Interviewer: A tryptophan in a proline-rich loop marks this site on a bacterial type IV restriction endonuclease Mrr domain-containing protein.

The target is: MIIHKELTGATPEEFELAVKGILDAAAKTLVNYESAHLERLEGSDGDYVLDVVARFEALGAEFVVLVECKHQGRKVERHEVQVLHAKLQSLGAQKGMLFSTAGFQSGAIEYADAHGIALVRLADGESAWMTRSDGPAPPPPSWARLPPYIGWWYHGPRMSLMSSDFAEFTRQALGLDRPGA

The starting 63-residue minibinder is: MNEVVKKIIKVIEESIKKEPGYYSAYDSYLRYLKHLVEKAVKDGYEKEVEKFDVEKHLKEWKR

Modelled complex:
Amino acid sequence: MIIHKELTGATPEEFELAVKGILDAAAKTLVNYESAHLERLEGSDGDYVLDVVARFEALGAEFVVLVECKHQGRKVERHEVQVLHAKLQSLGAQKGMLFSTAGFQSGAIEYADAHGIALVRLADGESAWMTRSDGPAPPPPSWARLPPYIGWWYHGPRMSLMSSDFAEFTRQALGLDRPGA
Amino acid sequence: MNEVVKKIIKVIEESIKKEPGYYSAYDSYLRYLKHLVEKAVKDGYEKEVEKFDVEKHLKEWKR
Repeated sequence: MIIHKELTGATPEEFELAVKGILDAAAKTLVNYESAHLERLEGSDGDYVLDVVARFEALGAEFVVLVECKHQGRKVERHEVQVLHAKLQSLGAQKGMLFSTAGFQSGAIEYADAHGIALVRLADGESAWMTRSDGPAPPPPSWARLPPYIGWWYHGPRMSLMSSDFAEFTRQALGLDRPGA
Repeated sequence: MNEVVKKIIKVIEESIKKEPGYYSAYDSYLRYLKHLVEKAVKDGYEKEVEKFDVEKHLKEWKR
């Protein structure tokens, strides 16, 4: 049994490592996947430290994902997403993701959608299950072993679940496994 | 996996096919529920899963 921690009681490092675990779960079929916590990257205009960096090979090229984590009591604001966007440009990275405990202001969501940045709110697994955005849900079945953290990925008018043991929507947030065709 | 659990999974799969639009919260929920059933069977909880009234559970979700 995994012992759950409240996200407000988790250290920033614990939150960042949980985020890394969600990305690592998406790595199942990725070529040359690696990820690092607190990686320093040299950009055209200086050095940056990212909470998580993930890399893999796609279409014969390196795909670099920059990940920021906002372990804070307030919703993420537009300017916080703008900082990640600027880091993407300075570092020549392909994808940005921002994880928060408190969620996102509407201006942050609008900006992230315009720039293809994935926004994910994490909560402990049982709380995330019971407080879905589109109304109350029945409690999880007694045999269900929820992961310690579940994320809701905001994309357009929709929200999708991701976790360290369920990577389908994590992969889609990275731009992989596109629906349809 | 026994036939009772296979029927549970089939109910979930049929509900996924009926869900309008990929990326809806309900579609995401159904796919996650299927994953939890499969994980529970793999983890040795198949007998507990057999007792799961999936149709009642899904009906309650939609209320």

Designer: That is the target's Trp143, surrounded by binder side chains. All structures and outcomes here are model predictions, so experiments might disagree.

Interviewer: Does Tyr32Ser/Val49Met/Glu60Leu weaken or strengthen the binder's grip?

Designer: It weakens the predicted grip, so the starting design stays. Binder Tyr32 lies against the target's Trp129, Ile150, Leu161 and Phe166 and hydrogen-bonds to Ser163 and Asp165. Binder Val49 meets target Trp143, and Glu60 meets target Pro138. The mutant cannot be placed reliably, and no single mutation can be blamed.

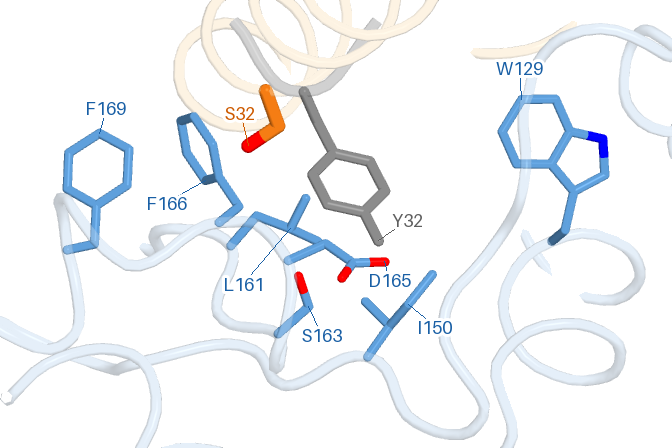
Tyr32Ser near target Trp129, Leu161 and Phe166, with the old side chain gray, the new one orange and target residues blue. In every panel, a dashed line is a polar contact in that particular model; the description keeps to bonds found in a majority of the models.

Interviewer: Classify Gly21Asp as affinity-enhancing, affinity-reducing or neutral.

Designer: Affinity-enhancing, as modelled, and it becomes the running best. The loop glycine has no lasting contact, whereas aspartate forms a salt bridge with target Arg158. Binder Ala25 also gains a backbone-to-backbone hydrogen bond with target Met159. The charge pair probably helps fasten the loop to that strand.

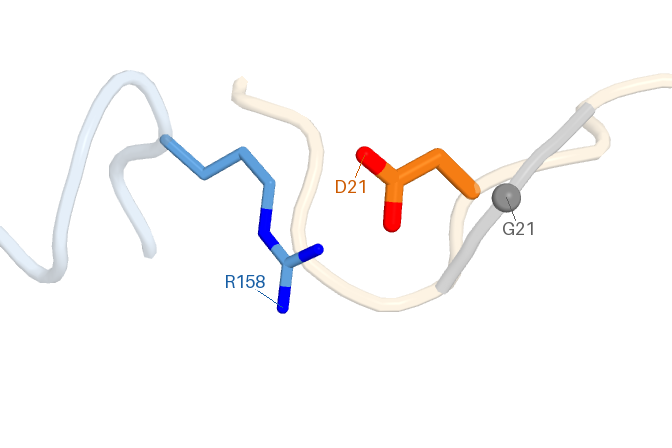
Gly21Asp beside target Arg158.

Interviewer: How does His35Tyr affect the thermodynamic favourability of binding?

Designer: Predicted favourability goes down, so histidine stays. In helix 2, tyrosine still meets target Asp165 and Phe166 and bonds to the Asp165 backbone, but lacks histidine's other hydrogen bond to that aspartate. Binder Lys39 also loses its links to target Arg145 and Asp165. The larger ring may disturb this polar network.

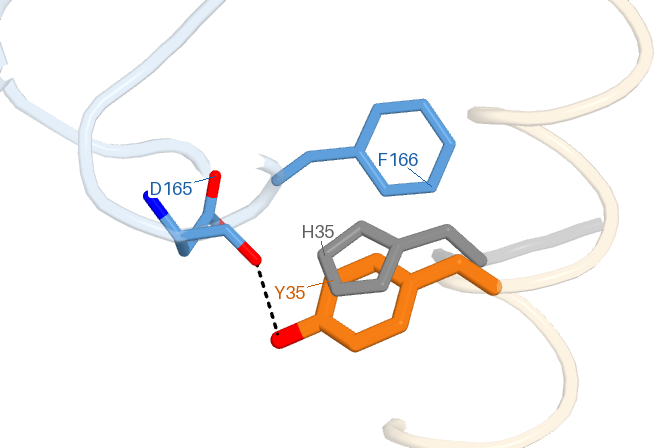
His35Tyr with target Asp165 and Phe166.

Interviewer: Does Ser24Val loosen or tighten the grip?

Designer: It loosens the computed grip and is dropped. Either residue only grazes the target from this loop. Binder Asp27 gains a salt bridge to target Arg158, but binder Tyr22 loses its hold on target Glu168, Phe169 and Gln172. Branched valine may reshape the loop.

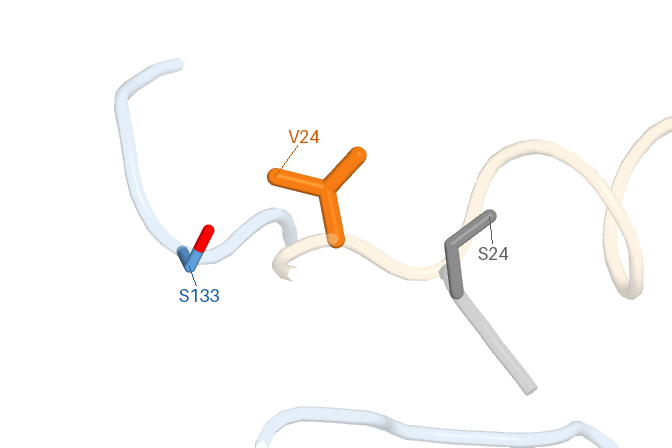
Ser24Val near target Ser133, with the old binder overlaid on the new pose.

Interviewer: How would you classify Tyr45Leu/Lys47Glu/Glu50Ser?

Designer: Neutral for predicted affinity, leaving the running best unchanged. In helix 3, Tyr45 rests on target Arg145, while leucine only brushes it and Trp143. Positions 47 and 50 make no persistent contact before or after, so this stretch seems tolerant.

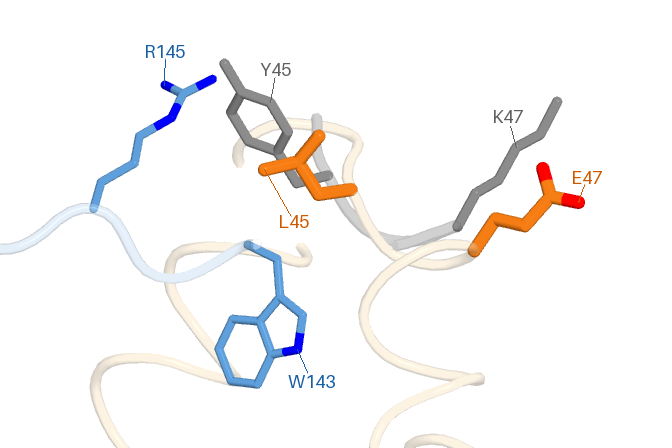
Tyr45Leu and Lys47Glu with target Trp143 and Arg145.

Interviewer: What does Tyr32Met do to the favourability of binding?

Designer: It falls sharply in the prediction, so tyrosine stays. Methionine keeps contact with target Leu161 and Phe166, but loses Trp129, Ile150 and both hydrogen bonds. A flexible hydrophobic chain apparently cannot replace a broad ring with a polar tip.

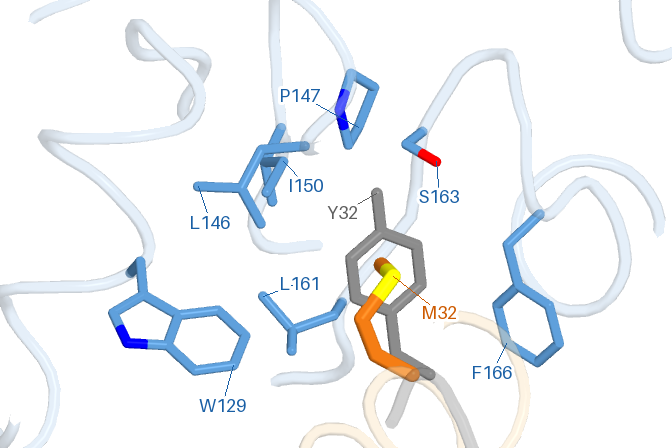
Tyr32Met among target Trp129, Ile150, Leu161 and Phe166.

Interviewer: Does Asp27Asn/Tyr29Phe/Lys47Glu weaken or strengthen the grip?

Designer: It strengthens the modelled grip, and all three join Gly21Asp in the running best. Position 27 still skims target Phe169, 29 still rests on target Trp129, and 47 has no regular partner. Binder Tyr32 adds packing against target Asp165, while binder Lys39 loses its hydrogen bond to the target's Arg145 backbone. These contacts neither explain the gain nor single out a mutation.

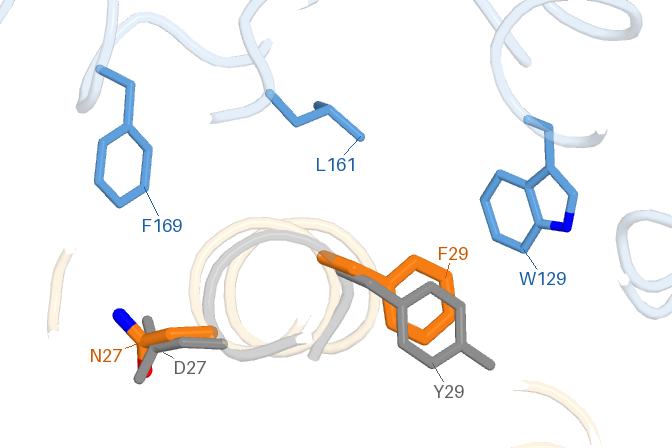
Tyr29Phe and Asp27Asn with target Trp129, Leu161 and Phe169.

Interviewer: Is His57Val affinity-enhancing, affinity-reducing or neutral?

Designer: Neutral, by prediction, and it is not kept. This helix 4 position trades target Trp129 and Pro138 for Met130. Binder Tyr32 and Leu36 also leave target Trp129, but new contacts elsewhere with target Met130, Trp143 and Leu146 may compensate.

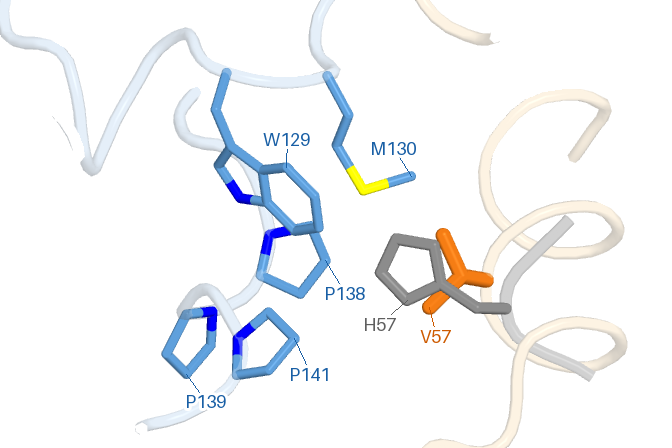
His57Val near target Trp129, Met130 and Pro138.

Interviewer: How does favourability respond to Tyr23Ile?

Designer: Computed favourability drops steeply, and the mutant is discarded. The loop tyrosine touches target Trp153, His155, Arg158, Phe169, Gln172 and Pro179, and hydrogen-bonds to Gln172 and, through its backbone, Ser160. Isoleucine holds none of these, suggesting that the pocket needs a flat ring.

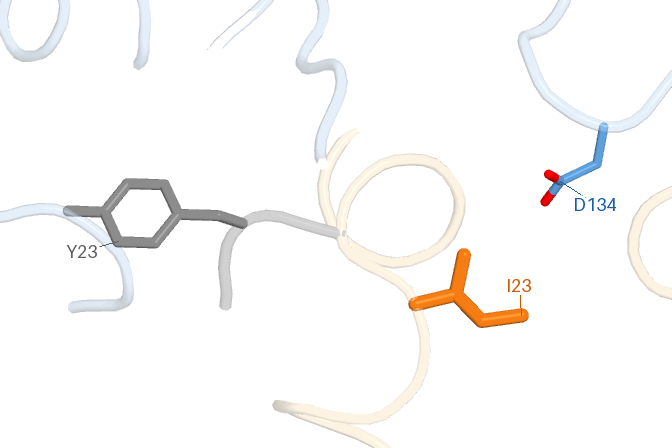
Tyr23Ile with target Asp134, the old binder overlaid on the new pose.

Interviewer: Is the grip weaker or stronger with Tyr32Asp/Leu33Phe/Lys39Ser?

Designer: Far weaker, as predicted, so the running best stands. Beforehand, binder Leu33 lies on target Trp129, and binder Tyr32 and Lys39 both bond to target Asp165. The mutant has no trustworthy pose. A negative charge among hydrophobic residues and near Asp165 is plausibly costly, but the three effects cannot be separated.

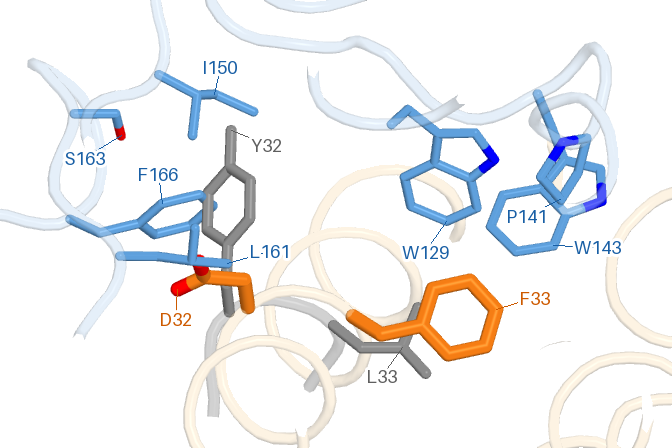
Tyr32Asp and Leu33Phe with target Trp129, Trp143 and Phe166.

Interviewer: Which affinity class does Phe52Trp fall into?

Designer: Neutral in the model, so phenylalanine stays. Both rings reach from a binder loop to target Pro141 and Trp143, and the extra bulk finds no new partner.

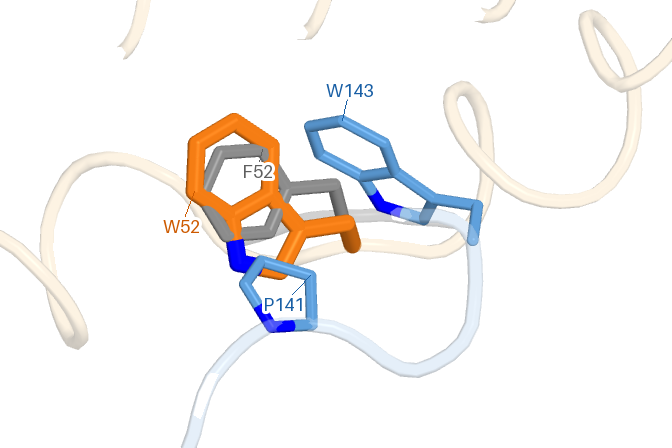
Phe52Trp beside target Pro141 and Trp143.

Interviewer: How is favourability affected by Phe52Met?

Designer: It is predicted to be essentially unaffected, and the mutation is not adopted. Methionine keeps the same two partners, while binder Trp61 gains contact with target Trp152. Hydrophobic contact seems sufficient here, even without a ring.

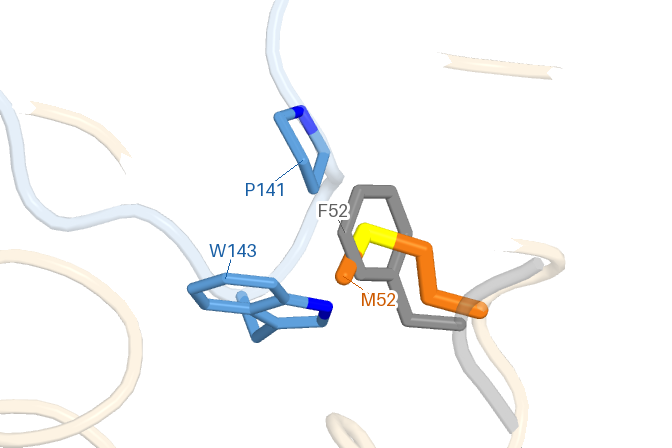
Phe52Met beside target Pro141 and Trp143.

Interviewer: Does His57Phe weaken or strengthen the grip?

Designer: Neither, the expected grip is about the same, so histidine stays. Phenylalanine retains target Trp129 and Pro138 and adds Pro141, an extra contact with no evident benefit.

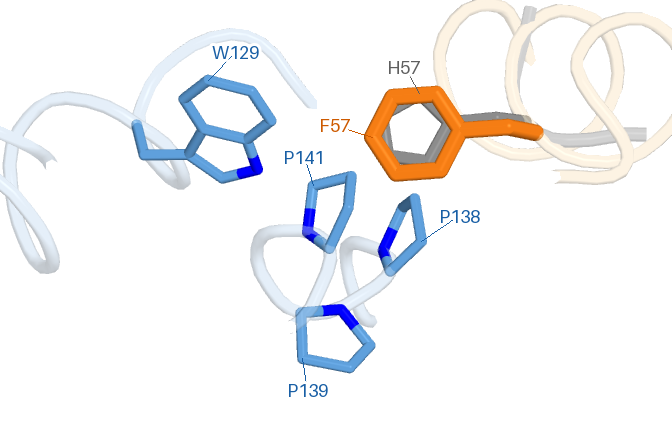
His57Phe with target Trp129, Pro138 and Pro141.

Interviewer: Classify Arg31Asn by its effect on affinity.

Designer: Affinity-reducing, as computed, so arginine stays. From helix 2, it lies along target Phe166 and Phe169 and forms a salt bridge with Glu168. Short, uncharged asparagine keeps only Phe166, so both reach and charge probably matter.

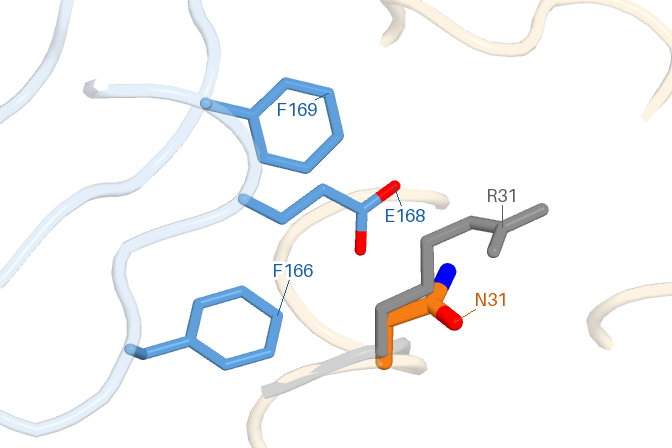
Arg31Asn with target Phe166, Glu168 and Phe169.

Interviewer: What happens to favourability with Tyr23Phe?

Designer: It goes up in the prediction, and this mutant becomes the running best. Phenylalanine keeps all the ring's packing partners and the backbone bond to target Ser160, losing only the hydrogen bond to target Gln172. The contacts alone do not explain the gain. Perhaps stripping water from the hydroxyl costs more than its bond repays.

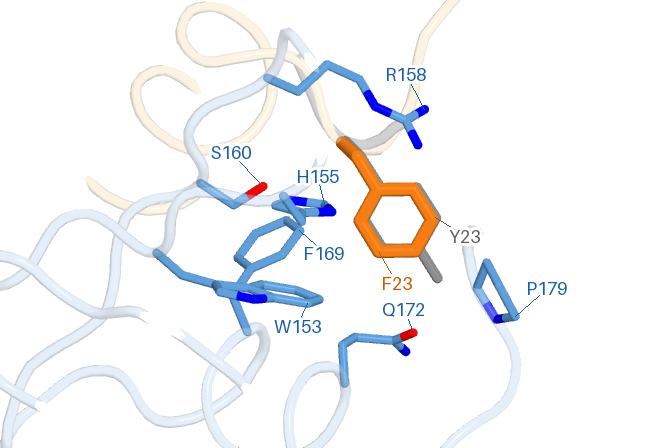
Tyr23Phe among target Trp153, His155, Phe169 and Gln172.

Interviewer: Does Asp21Gln/Ser24Asp/Tyr32His loosen or tighten the grip?

Designer: It greatly loosens the predicted grip and is set aside. Position 21 loses its salt bridge to target Arg158, and 24 no longer brushes target Met159. Histidine at 32 keeps target Ile150, Leu161 and Phe166 but loses Trp129 and Asp165. Binder Tyr22 and Phe23 shed contacts too, so several losses may share the blame.

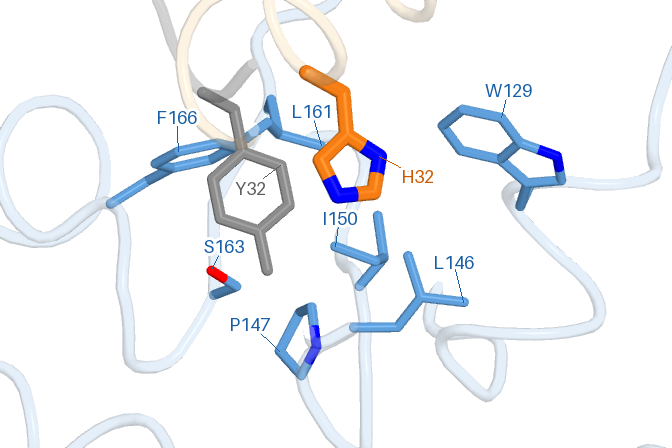
Tyr32His among target Trp129, Ile150, Leu161 and Phe166.

Interviewer: How do you classify Tyr32Gln?

Designer: Strongly affinity-reducing in the model, so tyrosine remains. Glutamine meets target Ala128, Trp129 and Trp152, abandoning Ile150, Leu161, Asp165 and Phe166. The binder shifts, and despite some new loop contacts, its Asp21 and Tyr22 lose their bonds to target Arg158 and Glu168. Tyr32 thus seems to help set the whole pose.

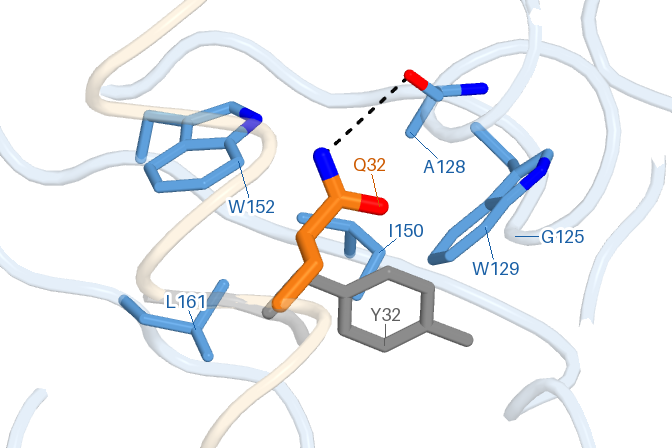
Tyr32Gln near target Ala128, Trp129 and Trp152, with the old binder overlaid on the new pose.

Interviewer: How does Leu33Met/Tyr45Gln/Phe52Leu affect favourability?

Designer: Predicted favourability hardly moves, and none is kept. Methionine at 33 retains target Trp129 and adds Pro141 and Trp143. Leucine at 52 keeps target Trp143 but loses Pro141, and glutamine at 45 only grazes target Arg145 and Trp143. Gains and losses may cancel.

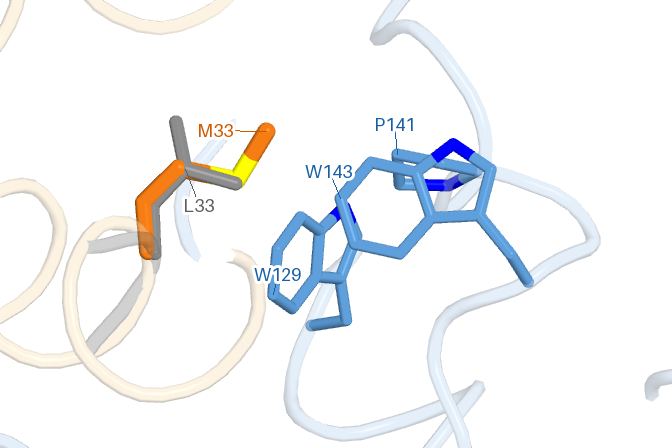
Leu33Met with target Trp129, Pro141 and Trp143.

Interviewer: Which design is best overall?

Designer: Gly21Asp/Tyr23Phe/Asp27Asn/Tyr29Phe/Lys47Glu, predicted to be far better than the start, with a confidently modelled interface.

Its sequence is: MNEVVKKIIKVIEESIKKEPDYFSAYNSFLRYLKHLVEKAVKDGYEEEVEKFDVEKHLKEWKR

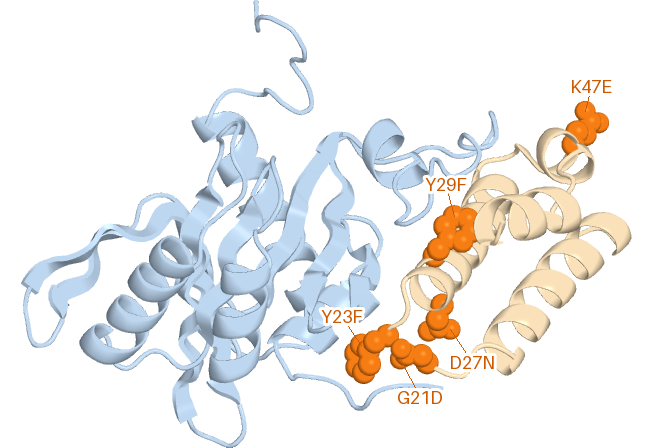
The final complex, with the target pale blue, the binder pale orange and side chains that differ from the start as orange spheres.

Interviewer: What does this target want from a binder?

Designer: The predictions favour two aromatic anchors. One is phenylalanine at binder position 23, against target Trp153, His155 and Phe169. The other is tyrosine at 32, covering target Trp129, Ile150, Leu161 and Phe166 while bonding to Asp165. Around them, they favour matched polar partners: aspartate at 21 for target Arg158, arginine at 31 for target Glu168, and histidine at 35 for target Asp165.

They disfavour isoleucine at binder position 23, valine at 24, asparagine at 31, tyrosine at 35 and every mutant here that replaces Tyr32. Binder positions 45, 52 and 57, facing the target's proline-rich loop, appear to accept varied side chains without a clear predicted gain.